# Editing a nanobody against a Marinobacter carrier domain-containing protein

The target was a carrier domain-containing protein from Marinobacter: MSSATATRDAIEAVIRSHLPNARLSAFSATARLNADLAIDSIMLLQLIVHLELEHGLRIPEEALLSHQLETIEDLEALLVATGNPEVSL

The starting nanobody, numbered sequentially along the chain: QVQLQESGGGLVQAGGSLRLSCAASERTISNYDMGWFRQGPGKEREFAAAIRASDGSTYYADSVKGRFTISRDNDKNTVYLQMNSLKPDDTAVYYCAAASLYYDYYSGRDYFKDYWGQGTQVTVSS

Computed backbone of the complex, before any changes:
Amino acid sequence: MSSATATRDAIEAVIRSHLPNARLSAFSATARLNADLAIDSIMLLQLIVHLELEHGLRIPEEALLSHQLETIEDLEALLVATGNPEVSL
Amino acid sequence: QVQLQESGGGLVQAGGSLRLSCAASERTISNYDMGWFRQGPGKEREFAAAIRASDGSTYYADSVKGRFTISRDNDKNTVYLQMNSLKPDDTAVYYCAAASLYYDYYSGRDYFKDYWGQGTQVTVSS
């Protein structure tokens, strides 16, 4: 079993715990959120919420507006440790 | 830009019912997936219910399934959460959210947007 980043591990943990309809068996760095993992917009919203609350990881609003979000590694690259309360929820 | 405003929260006895409303302004919500999340005292925010824009299908957290019903009225630009058989554990601030995952034809990639209301308090007494 290859090692993964702490951020990628957190993403996988949230999918396992909160998104039972996702195709977690297809999880990998290059897996597409929708096409491979069956994660839709509501499921992605759940994922984003629980990453912040359970793991202290969030996506700055500016990053969402300016970056494409297709794969697990795309999501991983946009997540930062919690410290910007004005740009969240 | 979508602004969401929840209403309909309050104090209710266990076994009772409440209907929450989430009115949107500045844009129609007909193209957005809509959902309700909640955060109870000393708990993390959790998903409660959602309704999809494309086909109106609904999805519920196990903790509320069979008791809560989400619905949408596009003419009033409003989403509702009918909460029946309320329990003290349902006590929470309830947040309305709107989300979409846009496919951009020219880039060939998906983009994500989300919007949140400020929340409405529901308190269920024993």
């Amino acid at each position: 079993m290859s090692s993964a980043t702490a951020t990628r591990d957190a993403i996988e943990a949230v999918i396992r715990s909160h998104l039972p309809n996702a195709r977690l068996s297809a999880f990998s760095a290059t897996a597409r959120l929708n096409a491979d993992l069956a994660i839709d917009s509501i499921m992605l919203l759940q994922l984003i919420v629980h990453l912040e609350l359970e793991h202290g990881l969030r996506i700055p609003e500016e990053a969402l507006l300016s970056h494409q979000l297709e794969t697990i590694e795309d999501l991983e690259a946009l997540l930062v440790a919690t410290g910007n309360p004005e740009v969240s929820l | 830009q979508v602004q969401l405003q929840e209403s309909g929260g309050g104090l209710v006895q266990a076994g009772g019912s409440l209907r929450l409303s989430c009115a949107a302004s500045e844009r129609t919500i007909s193209n957005y997936d809509m959902g309700w999340f909640r955060q109870g005292p000393g708990k993390e925010r959790e998903f409660a219910a959602a309704i999809r824009a494309s086909d109106g299908s609904t999805y519920y957290a196990d903790s509320v399934k069979g008791r809560f019903t989400i619905s949408r009225d596009n003419d009033k630009n409003t989403v509702y959460l009918q909460m029946n058989s309320l329990k003290p554990d349902d006590t929470a601030v309830y947040y309305c959210a709107a989300a979409s995952l846009y496919y951009d034809y020219y880039s060939g990639r998906d983009y994500f947007k989300d919007y949140w209301g400020q929340g409405t308090q529901v308190t269920v007494s024993s």

Every structure and binding effect described here was predicted by computation, not measured.

## CDR3 and the neighboring polar contacts

Round 1 tried Phe112Ile in the binder's CDR3, where the phenyl ring lay against the target's Ser41, Leu44, Leu45, Ile48 and Leu64. The calculation disfavored it and could not place the variant reliably. Isoleucine is hydrophobic too, but its short, branched shape probably could not cover the same surface.

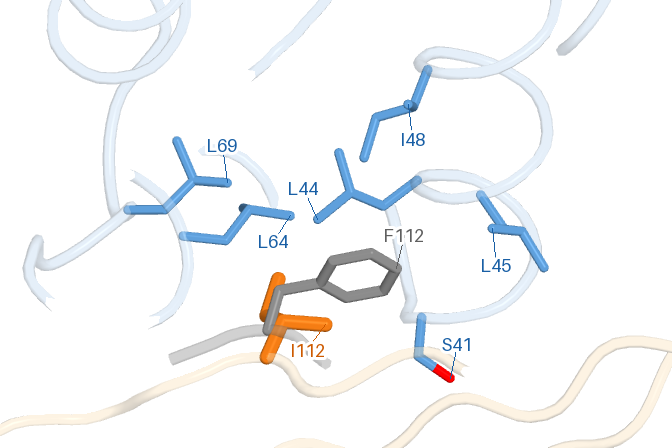
Phe112Ile overlaid on the earlier pose near the target's Leu44, Leu45 and Ile48, with the old side chain gray, the new one orange and target residues blue. Only one of the repeated predictions is pictured each time, with dashes for its possible hydrogen bonds; the discussion ignores those that don't recur across predictions.

In round 2, Arg52Lys changed a CDR2 residue that formed a salt bridge with the target's Asp40. The calculation was indifferent, so the working design kept arginine. Lysine made the same bridge, which suggests that either positive group could serve.

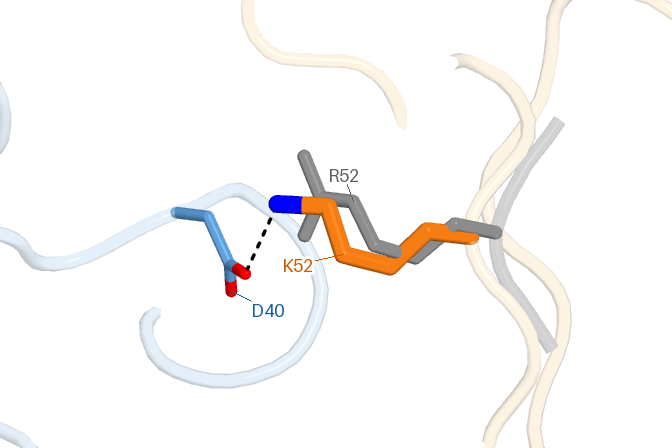
Arg52Lys beside the target's Asp40.

Arg109Phe came in round 3. This CDR3 arginine had rested on the target's Gln68, hydrogen bonded to it and formed a salt bridge with Glu70. The edit was strongly disfavored, leaving no trustworthy pose. A rigid, nonpolar ring presumably suited this polar loop less than a flexible, charged chain.

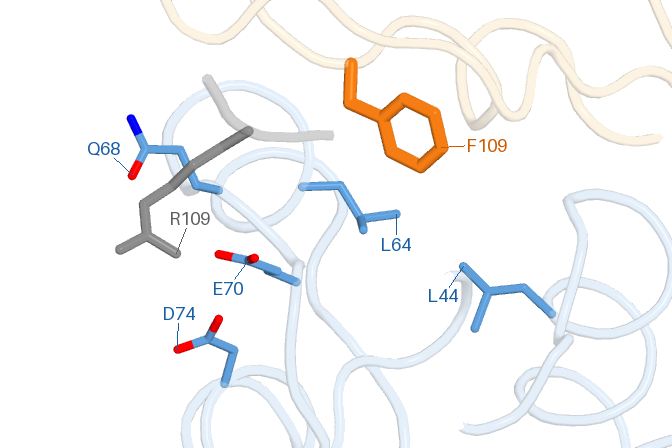
Arg109Phe overlaid on the earlier pose near the target's Gln68 and Glu70.

Round 4 tested Phe112Leu, again replacing the ring that spanned the target's Leu44, Leu45, Ile48 and Leu64. It was disfavored, and its binding mode was uncertain. Leucine branches farther from the backbone than isoleucine, but it also lacks a flat face, so shape seemed to matter beyond hydrophobicity.

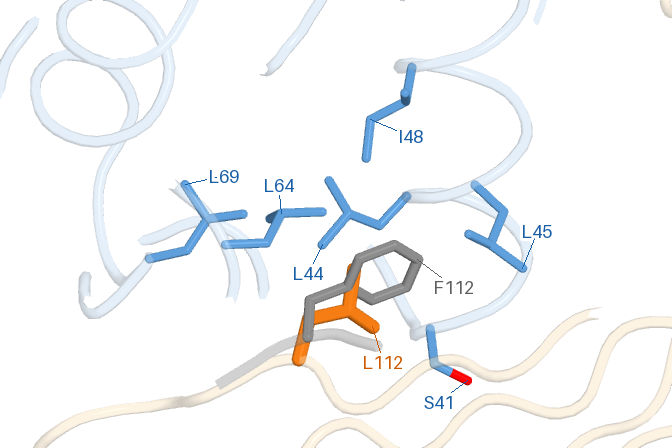
Phe112Leu among the target's Leu44, Leu45, Ile48 and Leu64.

Round 5 moved to CDR1 with Asp33Tyr. The aspartate had hydrogen bonded to the target's Ser41 and leaned on Ile42. The calculation came down heavily against the edit and settled on no dependable complex. Tyrosine may have been too bulky for a spot where a short side chain already reached its partner.

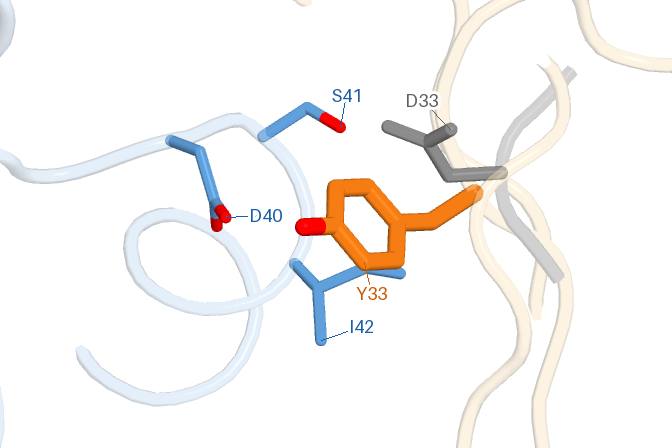
Asp33Tyr overlaid on the earlier pose by the target's Asp40, Ser41 and Ile42.

Phe112Glu, in round 6, put an acid in place of the ring facing the target's leucines and Ile48. This was strongly disfavored, with no reliable placement. Burying a carboxylate among hydrocarbon side chains costs it its water and offers no countercharge, which likely added to the loss of the ring.

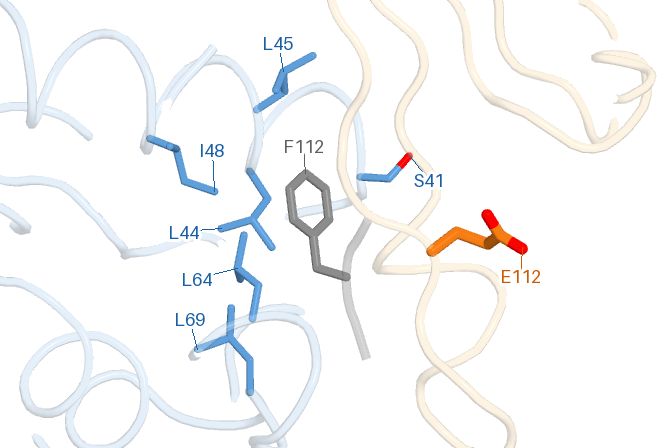
Phe112Glu overlaid on the earlier pose near the target's Leu44, Leu45 and Ile48.

## Both ends of CDR3

Round 7 introduced Ala99Gln at the start of CDR3, where the methyl group only grazed the target's Ser41 and Leu45. The calculation disfavored it by a wide margin, and the pose was unresolved. Such light contact need not mean spare room, and glutamine may have crowded the target helix or the binder's own loop.

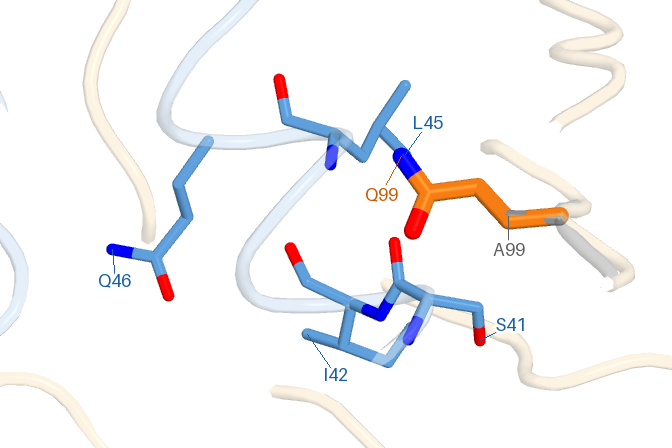
Ala99Gln overlaid on the earlier pose by the target's Ser41, Ile42, Leu45 and Gln46.

Round 8 replaced the same lightly touching alanine, this time with Ala99Pro. It too was strongly disfavored and gave no convincing complex. Proline is compact, but it restricts the backbone and removes an amide hydrogen, so it may have distorted the base of CDR3.

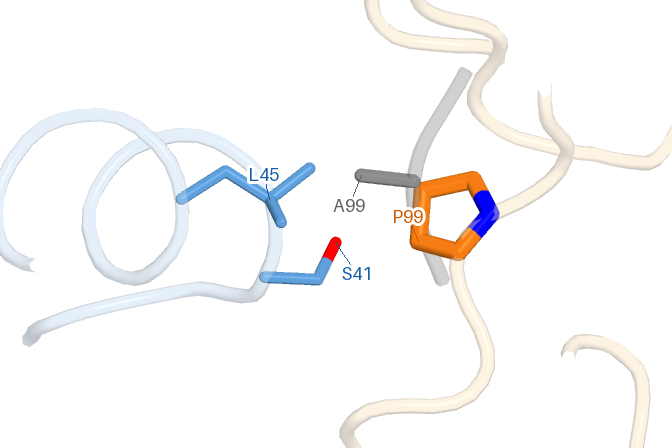
Ala99Pro near the target's Ser41 and Leu45.

In round 9, Asp110Tyr changed a CDR3 residue whose only contact was a main-chain hydrogen bond with the backbone of the target's Leu69. The calculation strongly favored it, and it entered the working design. Tyrosine kept that bond and packed against the target's Glu70, while the binder's Asp33 now sat near the like-charged target Asp40. The gain plausibly came from adding contact surface and removing a negative charge near an acidic part of the target.

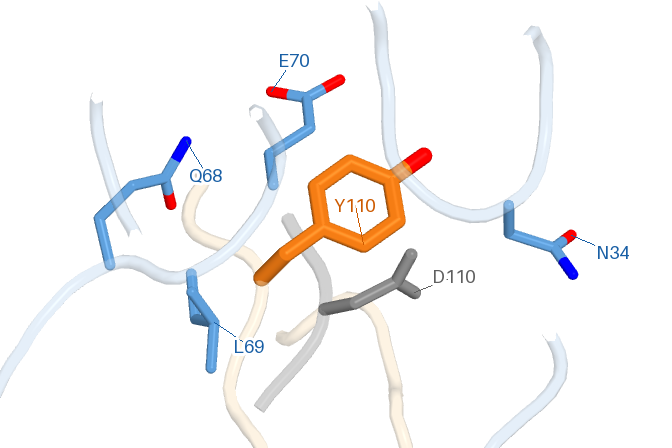
Asp110Tyr alongside the target's Gln68, Leu69 and Glu70.

Round 10 tried Phe112Met on the Tyr110 design, where the ring still met the target's Ser41, Leu44, Leu45, Ile48 and Leu64. The edit was heavily disfavored. Methionine held on to Leu44, Leu45 and Ile48 but lost the other two. New packing by the binder's Ala99 on the target's Leu45, and by its Tyr111 on the target's Leu65, did not compensate. A thin, flexible chain apparently filled the site less well than the ring.

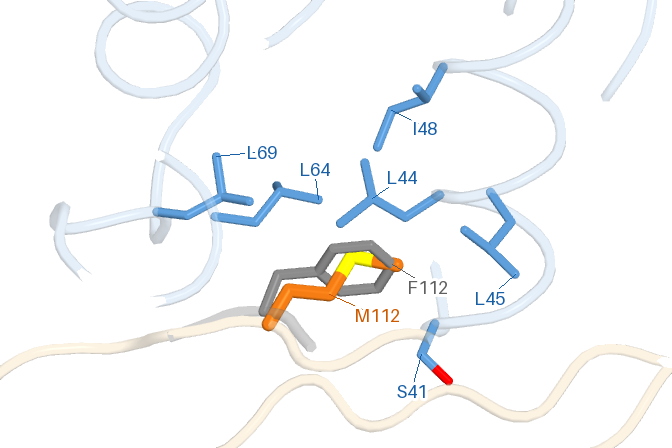
Phe112Met among the target's Leu44, Leu45, Ile48 and Leu64.

## Facing the target's Asp40 and Ile42

Arg52His, in round 11, revisited the binder's salt bridge to the target's Asp40. It was neither favored nor disfavored, and was not kept. Histidine hydrogen bonded to Asp40 and packed against it. The binder's Tyr59 also gained a hydrogen bond to the target's Met43 backbone, and its Tyr111 packed on the target's Gln68. These contacts may have made up for the bridge.

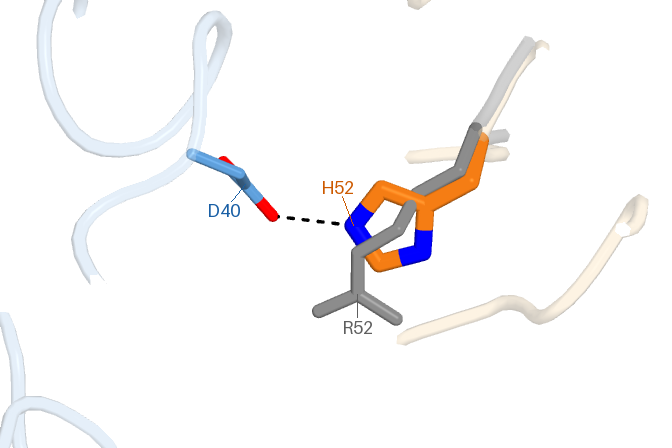
Arg52His beside the target's Asp40.

Round 12 repeated Arg52Lys, now with Tyr110 present and the arginine still paired with the target's Asp40. This time the calculation favored it, and Lys52 was carried forward. The salt bridge remained, and the binder's Tyr111 gained packing on the target's Gln68. Histidine had brought that same packing without benefit, so the contacts do not explain the gain. The edit's value evidently depended on its background.

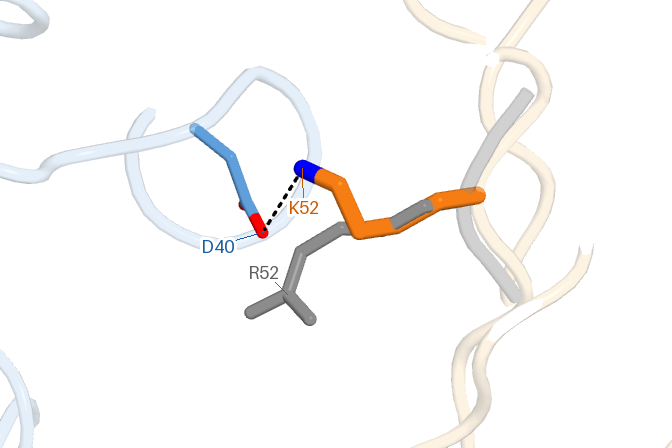
Arg52Lys and the target's Asp40.

Round 13 made Gly35Ser in CDR1, at a glycine that just brushed the target's Ile42. The calculation showed no real preference, so glycine stayed. Serine skimmed the target's Leu45 instead. The binder's Lys52 and Leu101 gained packing on the target's Ile42 and Ser41, respectively. Its Asp33 and Phe37 lost packing on Ser41 and Ile42, and its Tyr59 lost a hydrogen bond to the target's Asp40. The gains and losses may simply have canceled.

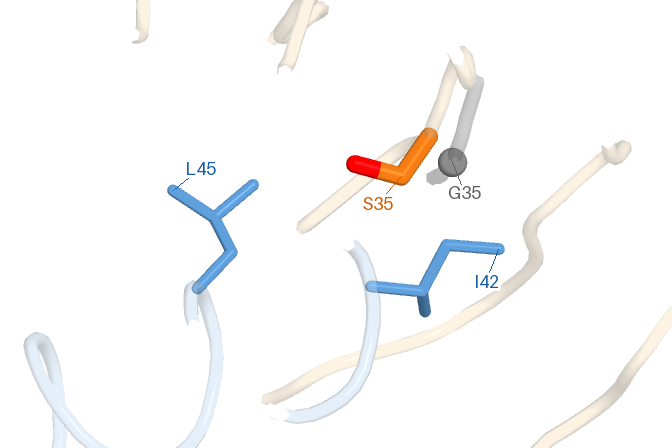
Gly35Ser near the target's Ile42 and Leu45.

## CDR3 side chains and the edge of CDR2

Round 14 tested Phe112Trp. In the working design, phenylalanine now reached the target's Leu69 as well as Ser41, Leu44, Leu45, Ile48 and Leu64. The calculation strongly disfavored the change. Tryptophan kept all of these except Leu64, while the binder's Asp33, Phe37 and Tyr59 lost the same contacts as in round 13. Those shared losses alone could hardly explain the drop. More likely, the site fitted a phenyl ring better than either smaller or larger groups.

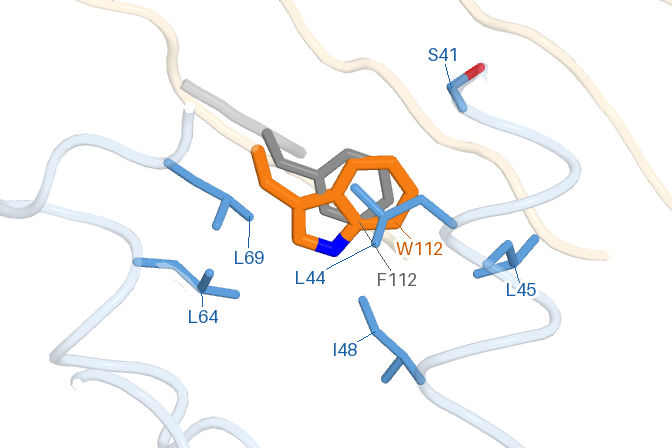
Phe112Trp among the target's Leu44, Leu45, Ile48, Leu64 and Leu69.

In round 15, Arg109Trp replaced an arginine that by then only packed on the target's Gln68. The edit was disfavored. Tryptophan touched both His67 and Gln68 on the target, but the binder's Tyr111 lost its hold on Gln68. With no salt bridge left to break, this suggests that aromatic bulk itself fitted poorly here, as with phenylalanine earlier.

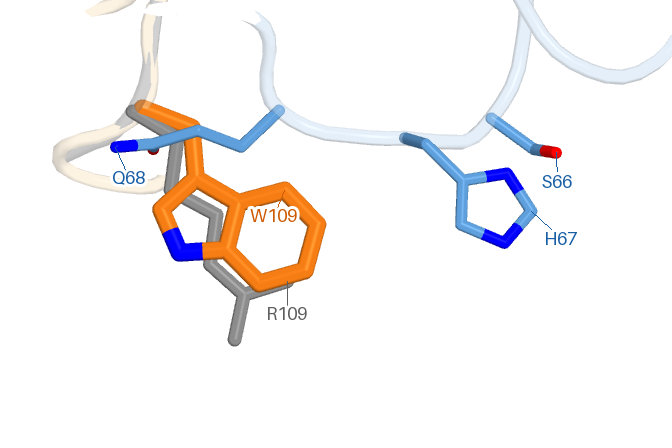
Arg109Trp by the target's Ser66, His67 and Gln68.

Round 16 made Tyr59Arg in CDR2, where tyrosine lay against the target's Asp40 and hydrogen bonded to it. The calculation favored the edit, and it joined the working design. Arginine gave up those contacts and hydrogen bonded to the target's Gln46. Its reach likely allowed the new bond, and its charge may have suited the acidic target, although it formed no salt bridge.

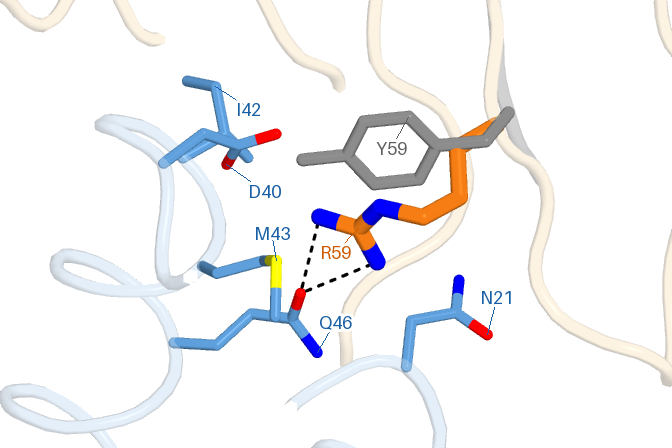
Tyr59Arg near the target's Asp40, Met43 and Gln46.

## What the interface asks of a binder

The best design carried Arg52Lys/Tyr59Arg/Asp110Tyr and was strongly favored over the start, with a confidently predicted interface: QVQLQESGGGLVQAGGSLRLSCAASERTISNYDMGWFRQGPGKEREFAAAIKASDGSTRYADSVKGRFTISRDNDKNTVYLQMNSLKPDDTAVYYCAAASLYYDYYSGRYYFKDYWGQGTQVTVSS

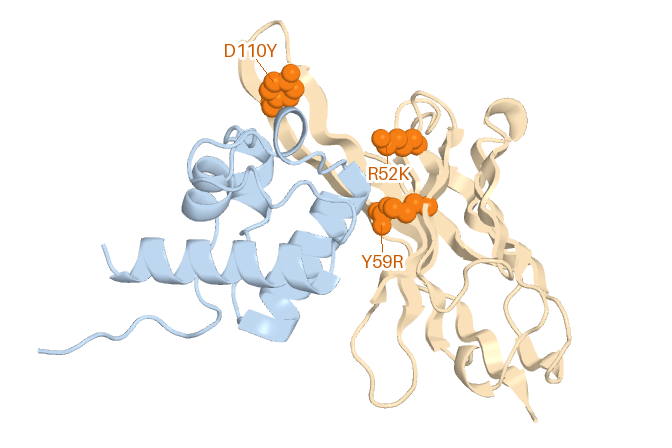
The final complex, with the target pale blue, the binder pale orange and the changed side chains as orange spheres.

The predictions favor phenylalanine at binder position 112, covering the target's Leu44, Leu45, Ile48, Leu64 and Leu69. The framework residues Phe37, Phe47 and Trp116, which were never edited, extended the packing across the target's Ile42, Leu45, Gln46 and Val49.

Along the target's His67 to Glu70 loop, they favor a binder with tyrosine at 110, keeping its backbone bond to Leu69, and arginine at 109. In CDR2 they favor arginine at 59, reaching the target's Gln46, and lysine at 52 once Tyr110 is present. That lysine ended up packing on the target's Asp40 without a salt bridge.

Near the target's Ser41, the predictions favor keeping the binder's compact Asp33 and Ala99, while position 35 tolerated glycine or serine. They argue against tyrosine at 33, glutamine or proline at 99, the aromatic rings tried at 109, and every replacement tested for Phe112.